# Designing a minibinder against Galectin a from Aplysina lactuca

Target sequence: DHIDLEFDVGQCIQASYTAPTAGRTSVNIVASDGTVVLHVDYRKHSGGKPSTGKPWNQILIINSKLGGSWGTEEKVHDVETTIVYNDYTGCKQDADFSIELNQKDIATYAYRTPVNTVSRVEFGNSGNDAVLRKLCVVYPAPSK

Starting binder sequence: MKIYSLDTKKVVKEFKKLPEKVKKKIEIEFEKDEKGNVTKIKLRGRVSIEADENGNITIKVEELQ

Structure prediction before any mutation:
Amino acid sequence: DHIDLEFDVGQCIQASYTAPTAGRTSVNIVASDGTVVLHVDYRKHSGGKPSTGKPWNQILIINSKLGGSWGTEEKVHDVETTIVYNDYTGCKQDADFSIELNQKDIATYAYRTPVNTVSRVEFGNSGNDAVLRKLCVVYPAPSK
Amino acid sequence: MKIYSLDTKKVVKEFKKLPEKVKKKIEIEFEKDEKGNVTKIKLRGRVSIEADENGNITIKVEELQ
Repeated sequence: DHIDLEFDVGQCIQASYTAPTAGRTSVNIVASDGTVVLHVDYRKHSGGKPSTGKPWNQILIINSKLGGSWGTEEKVHDVETTIVYNDYTGCKQDADFSIELNQKDIATYAYRTPVNTVSRVEFGNSGNDAVLRKLCVVYPAPSK
Repeated sequence: MKIYSLDTKKVVKEFKKLPEKVKKKIEIEFEKDEKGNVTKIKLRGRVSIEADENGNITIKVEELQ
């Protein structure tokens, strides 16, 4: 009962949103059966350690939800963001997703299930007032 | 908590609204089931499908580089 978009190597999911000062922001790629094939969750703790004054945890969590169950999280620590907007890009590659945040390569993420189509893309936030500015799928022309 | 979705049913509706001259700049194929319901969109061309915070869908077709 979902309509699937074909999702080919070289195509990307993009999101731009105001940079959170706390809490979480997530971008999900979801298949028609409800499988979350890619979950990218940026988490920012406010309140750094007293001696340093820095936020002590700015972390990107990457996972998939298969059959209603989250898998093992992949974590990228010390992910700095801009003070205005976060620009996320997740692109399909041959064997993995490439994940960029604010024009920096942050991670690659091996597929945990085949990803040939996309039923929907979601942006969510919790514990902040992040404002979404752009959520899109980019379809480049087929390469020859 | 707010969730914003790029809803593929809305995407189909927005593609159908595009002017015919714009539709000719992209290759689009709708796969349908036996009842005529669209089940899959195959898309080629330089295009972006964007959702705003209210779920409104905008389709942008790029002319050339």

All structures and outcomes here are computed, and no statement about binding has been tested by experiment.

## Step 1: I49F/E50F

With I49F/E50F, the binder was predicted to bind far more weakly than the starting design. In its fourth strand, Ile49 had paired with the backbone of target Val137 and rested against Tyr139, while Glu50 lay against target Lys134 and Cys136. The variant could not be placed reliably on the target, so neither phenylalanine could be singled out.

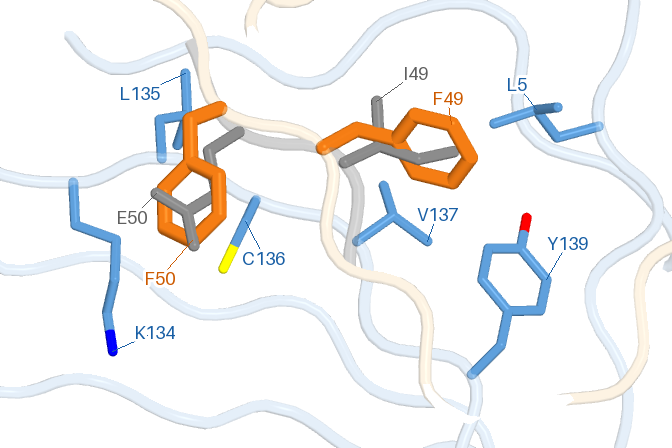
I49F/E50F near target Lys134, Cys136, Val137 and Tyr139, with old side chains gray, new ones orange and target residues blue. Here and below, any dashes link polar atoms that lie close in one sampled model; some don't hold up in repeat predictions, and the text doesn't count them.

## Step 2: L43I

L43I ranked better and became the reference. Like leucine, the isoleucine in the binder's third strand contacted target Tyr139, and binder Lys40 and Lys42 now reached target Glu6. Beta-branched residues favor strands, so isoleucine may have steadied this segment against the target.

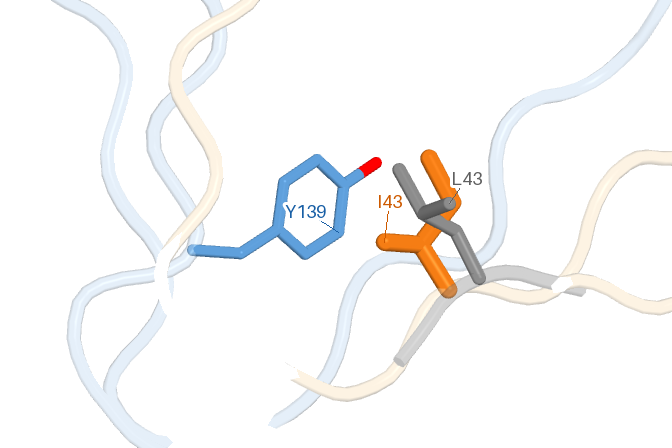
L43I beside target Tyr139.

## Step 3: Y4F/D52Y

Y4F/D52Y was computed to be favorable, and both changes were carried forward. Phe4, in the binder's first strand, kept the backbone hydrogen bond with target Phe123, while its ring shifted from Phe123 and Leu132 to Leu132 and Leu135, a plausible home for a nonpolar group. In the fourth strand, Asp52 had only grazed the target, whereas Tyr52 lay against target Lys134. This step alone could not divide the credit.

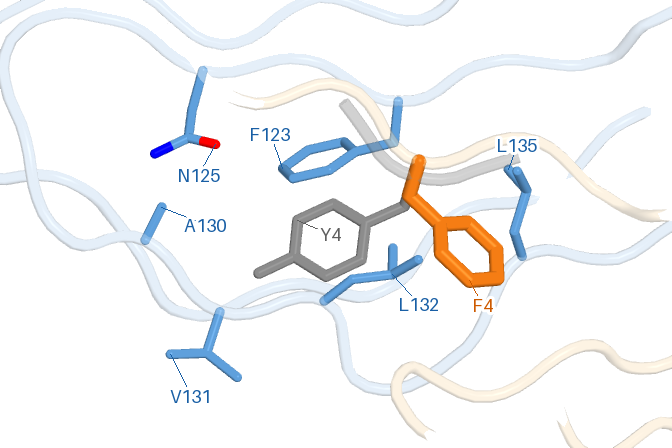
Y4F among target Phe123, Leu132 and Leu135.

## Step 4: K40L

K40L left the ranking essentially unchanged and was not kept. In the binder's third strand, Lys40 had touched target Asp4, Glu6 and Thr117, while leucine touched Asp4 and Leu5. Despite its acidic neighbors, the positive charge seemed dispensable, perhaps offset by the new nonpolar contact.

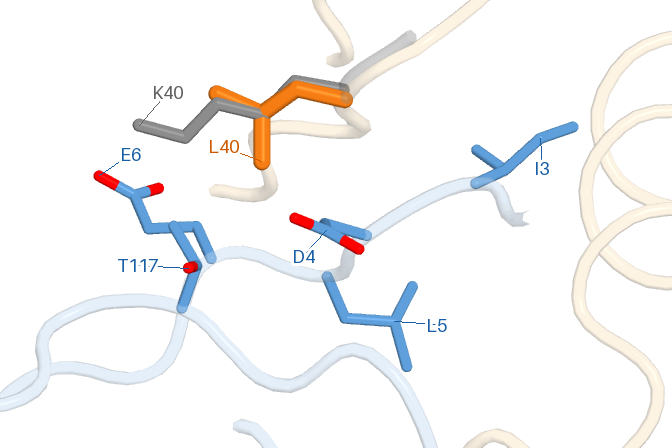
K40L near target Asp4, Leu5, Glu6 and Thr117.

## Step 5: V47Y

The V47Y variant ranked worse than the reference. This fourth-strand position kept its backbone pairing and side-chain contact with target Tyr139, and added a hydrogen bond to target Gln11. However, binder Ile43 lost Tyr139 and Leu6 lost target Leu135, suggesting that accommodating the ring cost more than the new bond returned.

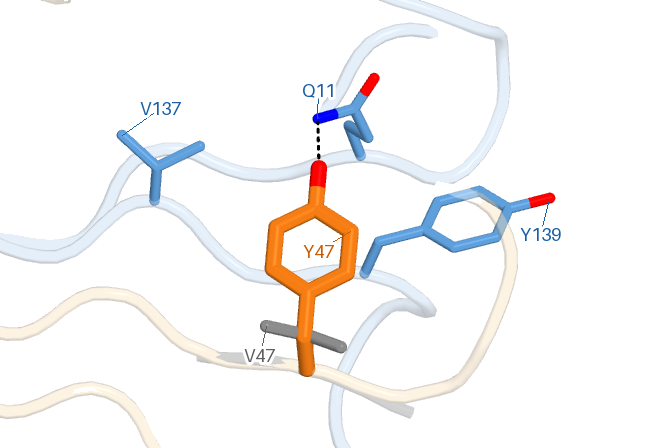
V47Y with target Gln11, Val137 and Tyr139.

## Step 6: S5I

S5I was computed to be strongly unfavorable. Ser5, in the binder's first strand, had hardly engaged the target, whereas isoleucine leaned against target Arg120. Binder Leu6 lost target Leu135 and Val47 lost its side-chain contact with Tyr139. The larger residue may have shifted the binder, and a new salt bridge from binder Arg44 to target Asp8 did not compensate.

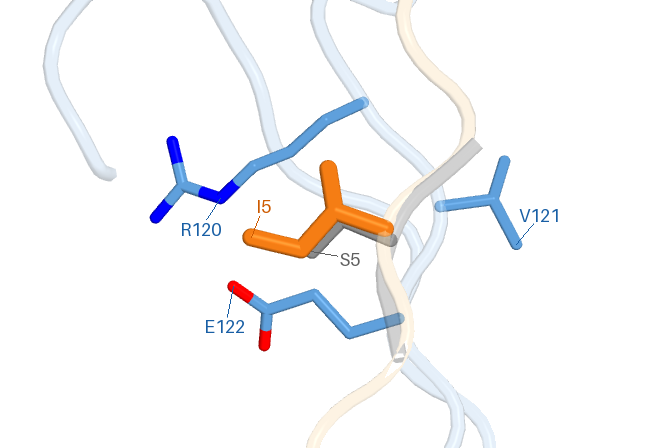
S5I near target Arg120, Val121 and Glu122.

## Step 7: M1E/K40L

M1E/K40L ranked level with the reference, which stayed in place. At the binder's N-terminus, glutamate touched target Ser126 just as methionine had, and Leu40 met target Asp4, Leu5 and Thr117. Since K40L alone had been neutral, position 1 appeared tolerant too.

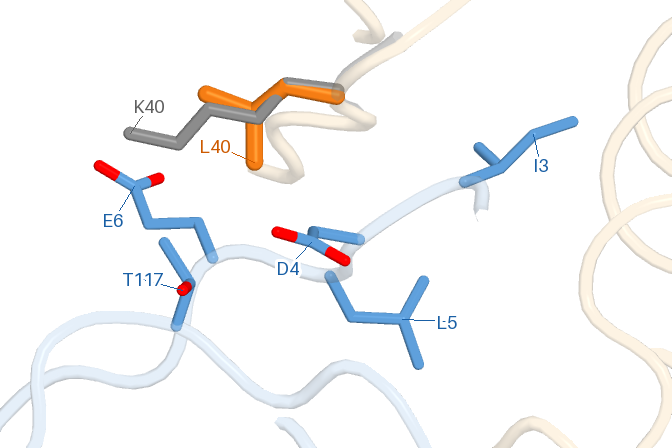
K40L beside target Asp4, Leu5 and Thr117.

## Step 8: S5N/L6F

Predicted binding was much weaker with S5N/L6F. Binder Asn5 reached target Arg120. In the adjoining loop, Leu6 had hydrogen-bonded to the backbone of target Val121 and nestled against Leu135, but Phe6 gave up both for contacts with Leu5 and Val137. Binder Lys2 also lost its backbone bond to target Asn125. The ring may have pried the first strand loose, although Asn5 could have contributed.

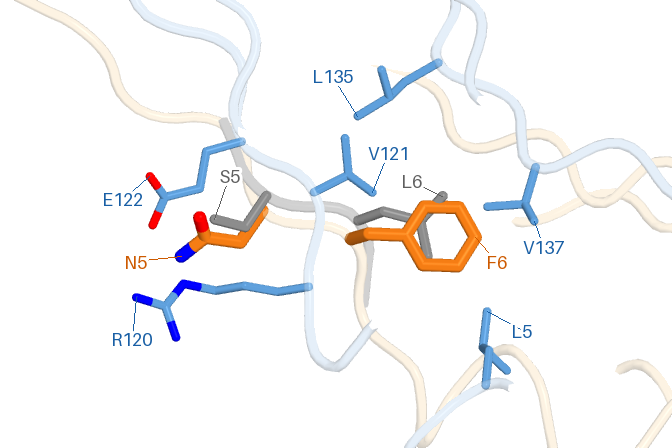
S5N/L6F near target Leu5, Arg120, Val121, Leu135 and Val137.

## Step 9: K2R/R44K

K2R/R44K made no appreciable difference to the ranking and was dropped. Binder Arg2 preserved the backbone bond to target Asn125, which needs no particular side chain. Binder Arg44 had no persistent partner in the reference and lysine merely brushed target Pro142, so these charge-conserving swaps had little to disturb.

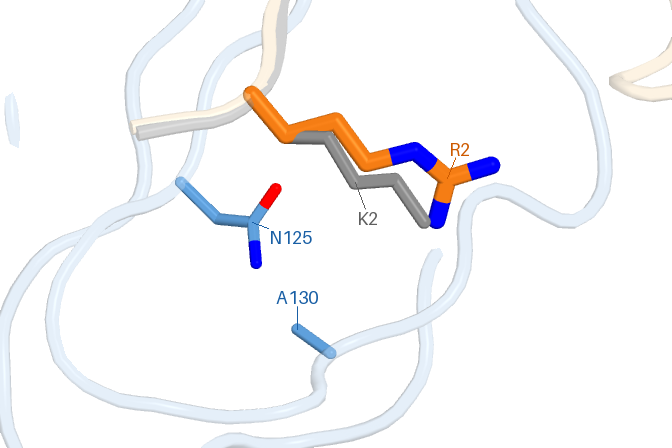
K2R near target Asn125 and Ala130.

## Step 10: S5T/E53S

The computed effect of S5T/E53S was neutral, and the reference stood. Binder Thr5 touched target Arg120, while loop position 53 remained peripheral, near target Leu132. Contact with Arg120 was therefore not necessarily harmful, and a small hydroxyl-bearing residue seemed acceptable at position 5.

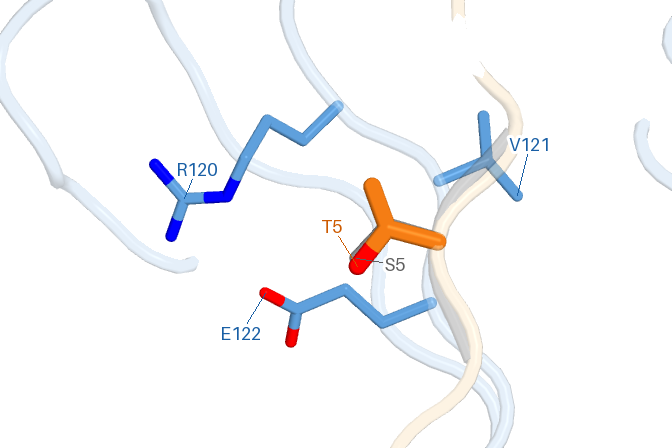
S5T beside target Arg120, Val121 and Glu122.

## Step 11: I41N/V47L

I41N/V47L ranked far worse. Ile41 had anchored the binder's third strand, pairing with the backbone of target Asp4 and Glu6 and contacting Ile3 and Leu5. Asparagine retained only a hydrogen bond to Asp4 and contact with Leu5, and the binder's first strand slipped out of register. Binder Leu47 preserved valine's interactions with target Tyr139, making the polar residue at 41 the likelier cause, though it was not tested alone.

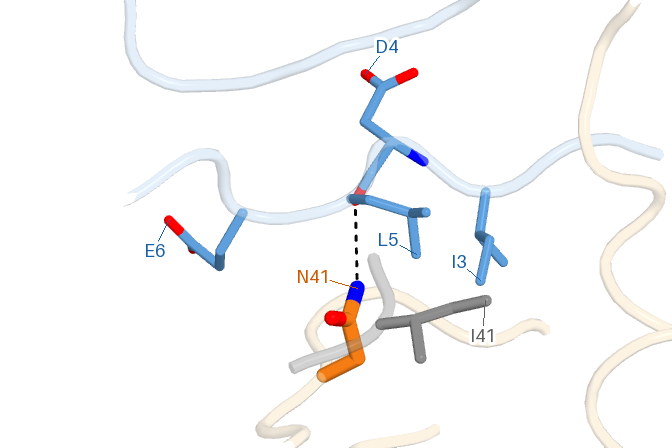
I41N among target Ile3, Asp4, Leu5 and Glu6.

## Step 12: G45P

For G45P, the prediction was much weaker binding. Gly45, in the loop before the binder's fourth strand, had scarcely touched target Tyr139. Proline reached target Pro142, while binder Ile49 lost its side-chain contact with target Val137. These small shifts hardly explain the penalty, but the loop may need a backbone conformation that proline cannot adopt.

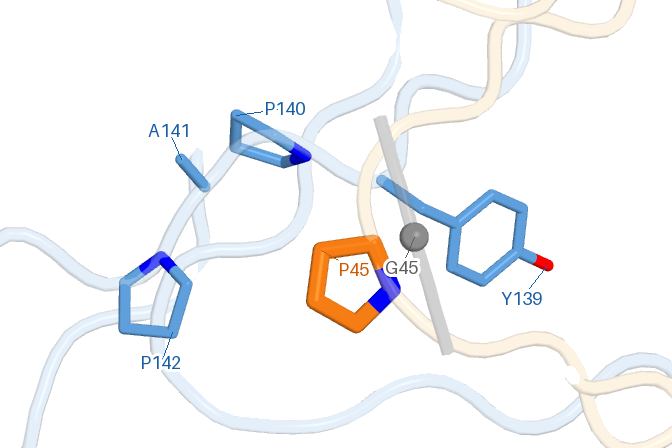
G45P near target Tyr139 through Pro142.

## Step 13: S5R/A51L

S5R/A51L was computed to be highly unfavorable. Binder Arg5 brought a positive charge close to target Arg120. In the fourth strand, Leu51 kept alanine's backbone bond with target Leu135 and added side-chain contact, while binder Leu6 lost its hold on that same residue. Repulsion, crowding or both could have been responsible.

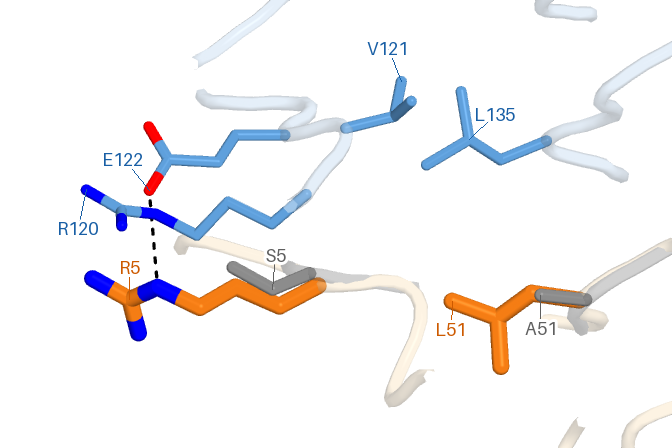
S5R/A51L with target Arg120, Glu122 and Leu135.

## Step 14: Y52M

Y52M fell far below the reference in the ranking. Binder Tyr52 had rested against target Lys134, but methionine found no lasting partner, and binder Leu6 and Ile49 lost side-chain contacts with target Leu135 and Val137. A flat ring probably supports the lysine's long side chain better than flexible methionine does.

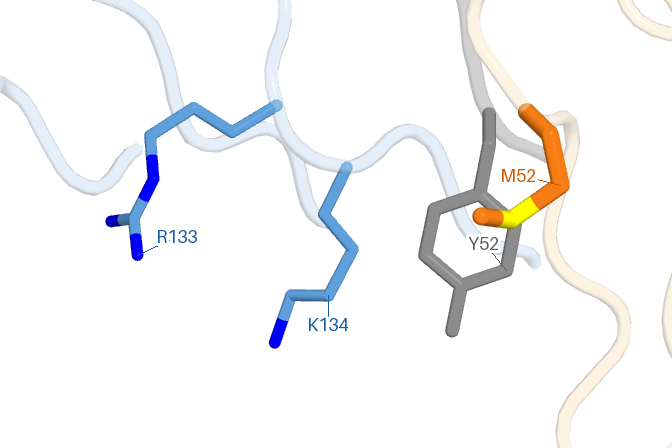
Y52M near target Arg133 and Lys134.

## Step 15: K40L/S48T

The K40L/S48T variant was predicted to bind more tightly and became the reference. Binder Leu40 again touched target Asp4, Leu5 and Thr117. In the fourth strand, Ser48 had only skimmed the target, whereas threonine settled against target Cys136. K40L had been neutral alone, which points to threonine's extra methyl group and strand preference, possibly acting together with Leu40.

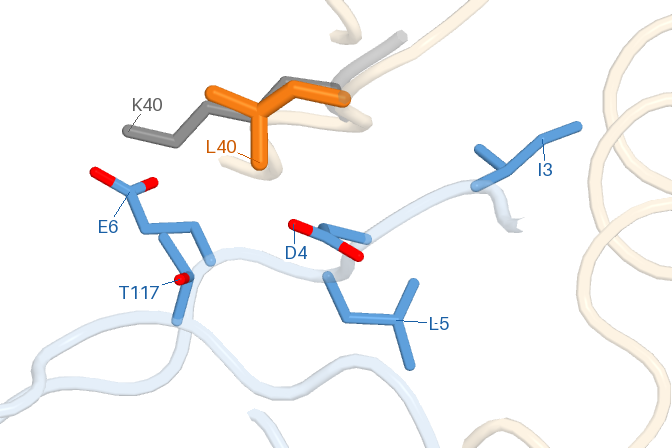
K40L against target Asp4, Leu5 and Thr117.

## Step 16: L6Q

With L6Q, predicted binding weakened sharply. The binder lost both the backbone bond to target Val121 and the contact with Leu135, and glutamine sat only loosely near target Leu5, Val121 and Val137. A polar amide was probably a poor match for this hydrophobic patch.

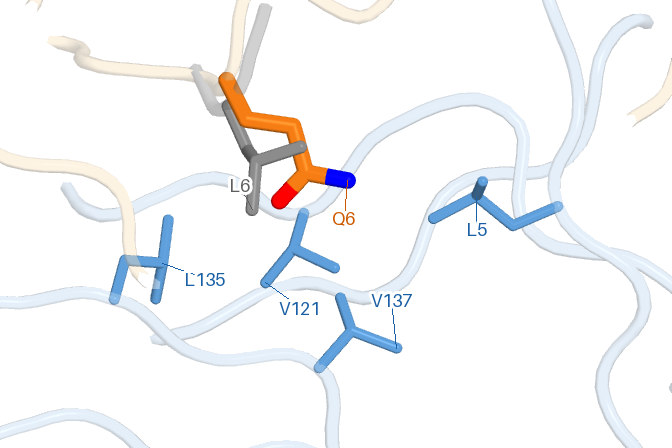
L6Q among target Leu5, Val121, Leu135 and Val137.

## Step 17: A51Y

A51Y ranked much worse. Binder Tyr51 kept the backbone bond with target Leu135 and pressed against its side chain, but binder Lys2, Phe4 and Leu6 lost their backbone pairing with target Asn125, Phe123 and Val121. Together with the Leu51 variant, this suggested that bulk here competes with the first-strand region for room around Leu135.

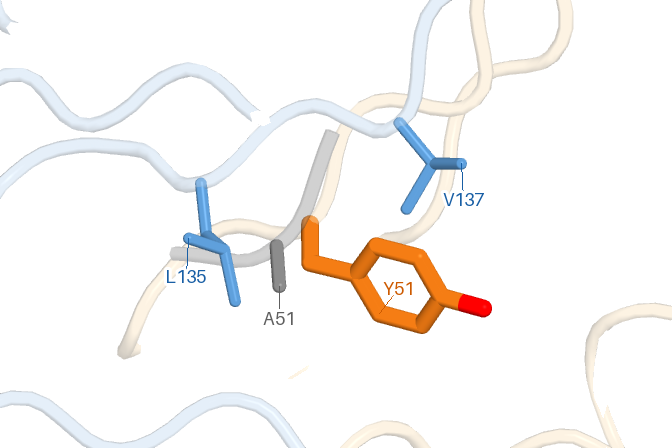
A51Y beside target Leu135 and Val137.

## Step 18: F4Y

Restoring tyrosine with F4Y was computed to be very unfavorable. The backbone bond to target Phe123 survived, but the ring left target Leu135 and returned to Phe123 and Leu132. This change isolated the hydroxyl, which probably kept the ring from settling between the leucines, and supported a role for Phe4 in the gain at step 3.

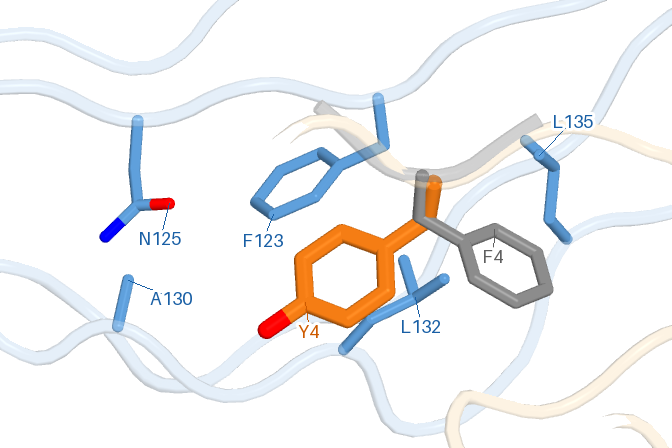
F4Y near target Phe123, Leu132 and Leu135.

## The design with Y4F/K40L/L43I/S48T/D52Y

The reference from step 15 was the best overall. It ranked far better than the start and had a confidently predicted interface.

Final sequence: MKIFSLDTKKVVKEFKKLPEKVKKKIEIEFEKDEKGNVTLIKIRGRVTIEAYENGNITIKVEELQ

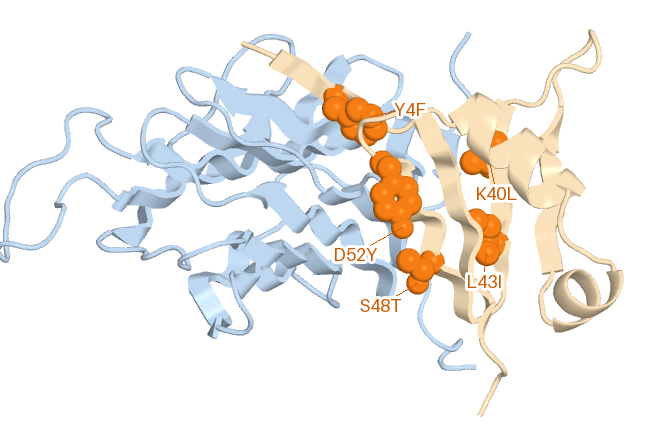
The final complex, with the target pale blue, the binder pale orange and the side chains that differ from the start as orange spheres.

## What this target wants from a binder

The predictions favor a binder that pairs its backbone with the target's strands: binder positions 2, 4 and 6 with target Asn125, Phe123 and Val121; 39 and 41 with Asp4 and Glu6; and 47, 49 and 51 with Tyr139, Val137 and Leu135.

Around that framework, they favor closely fitted nonpolar side chains. Binder Phe4 and Leu6 share target Leu135, with a small Ala51 apparently leaving them room. Binder Ile41 covers target Ile3 and Leu5, while Ile43, Val47 and Ile49 gather around Tyr139. The preferred design also sets Thr48 against target Cys136 and Tyr52 against Lys134, and keeps position 5 small and position 45 glycine. Positions 1, 2, 40, 44 and 53 appeared tolerant of the changes tried.

The predictions disfavor tyrosine at 4 or 47, glutamine at 6, isoleucine at 5, proline at 45, bulk at 51 and methionine at 52. Paired changes also argue, less directly, against asparagine at 5 or 41, arginine at 5, and phenylalanine at 6, 49 or 50. A new local contact often came with a worse ranking when existing strand pairing or hydrophobic contacts were lost elsewhere.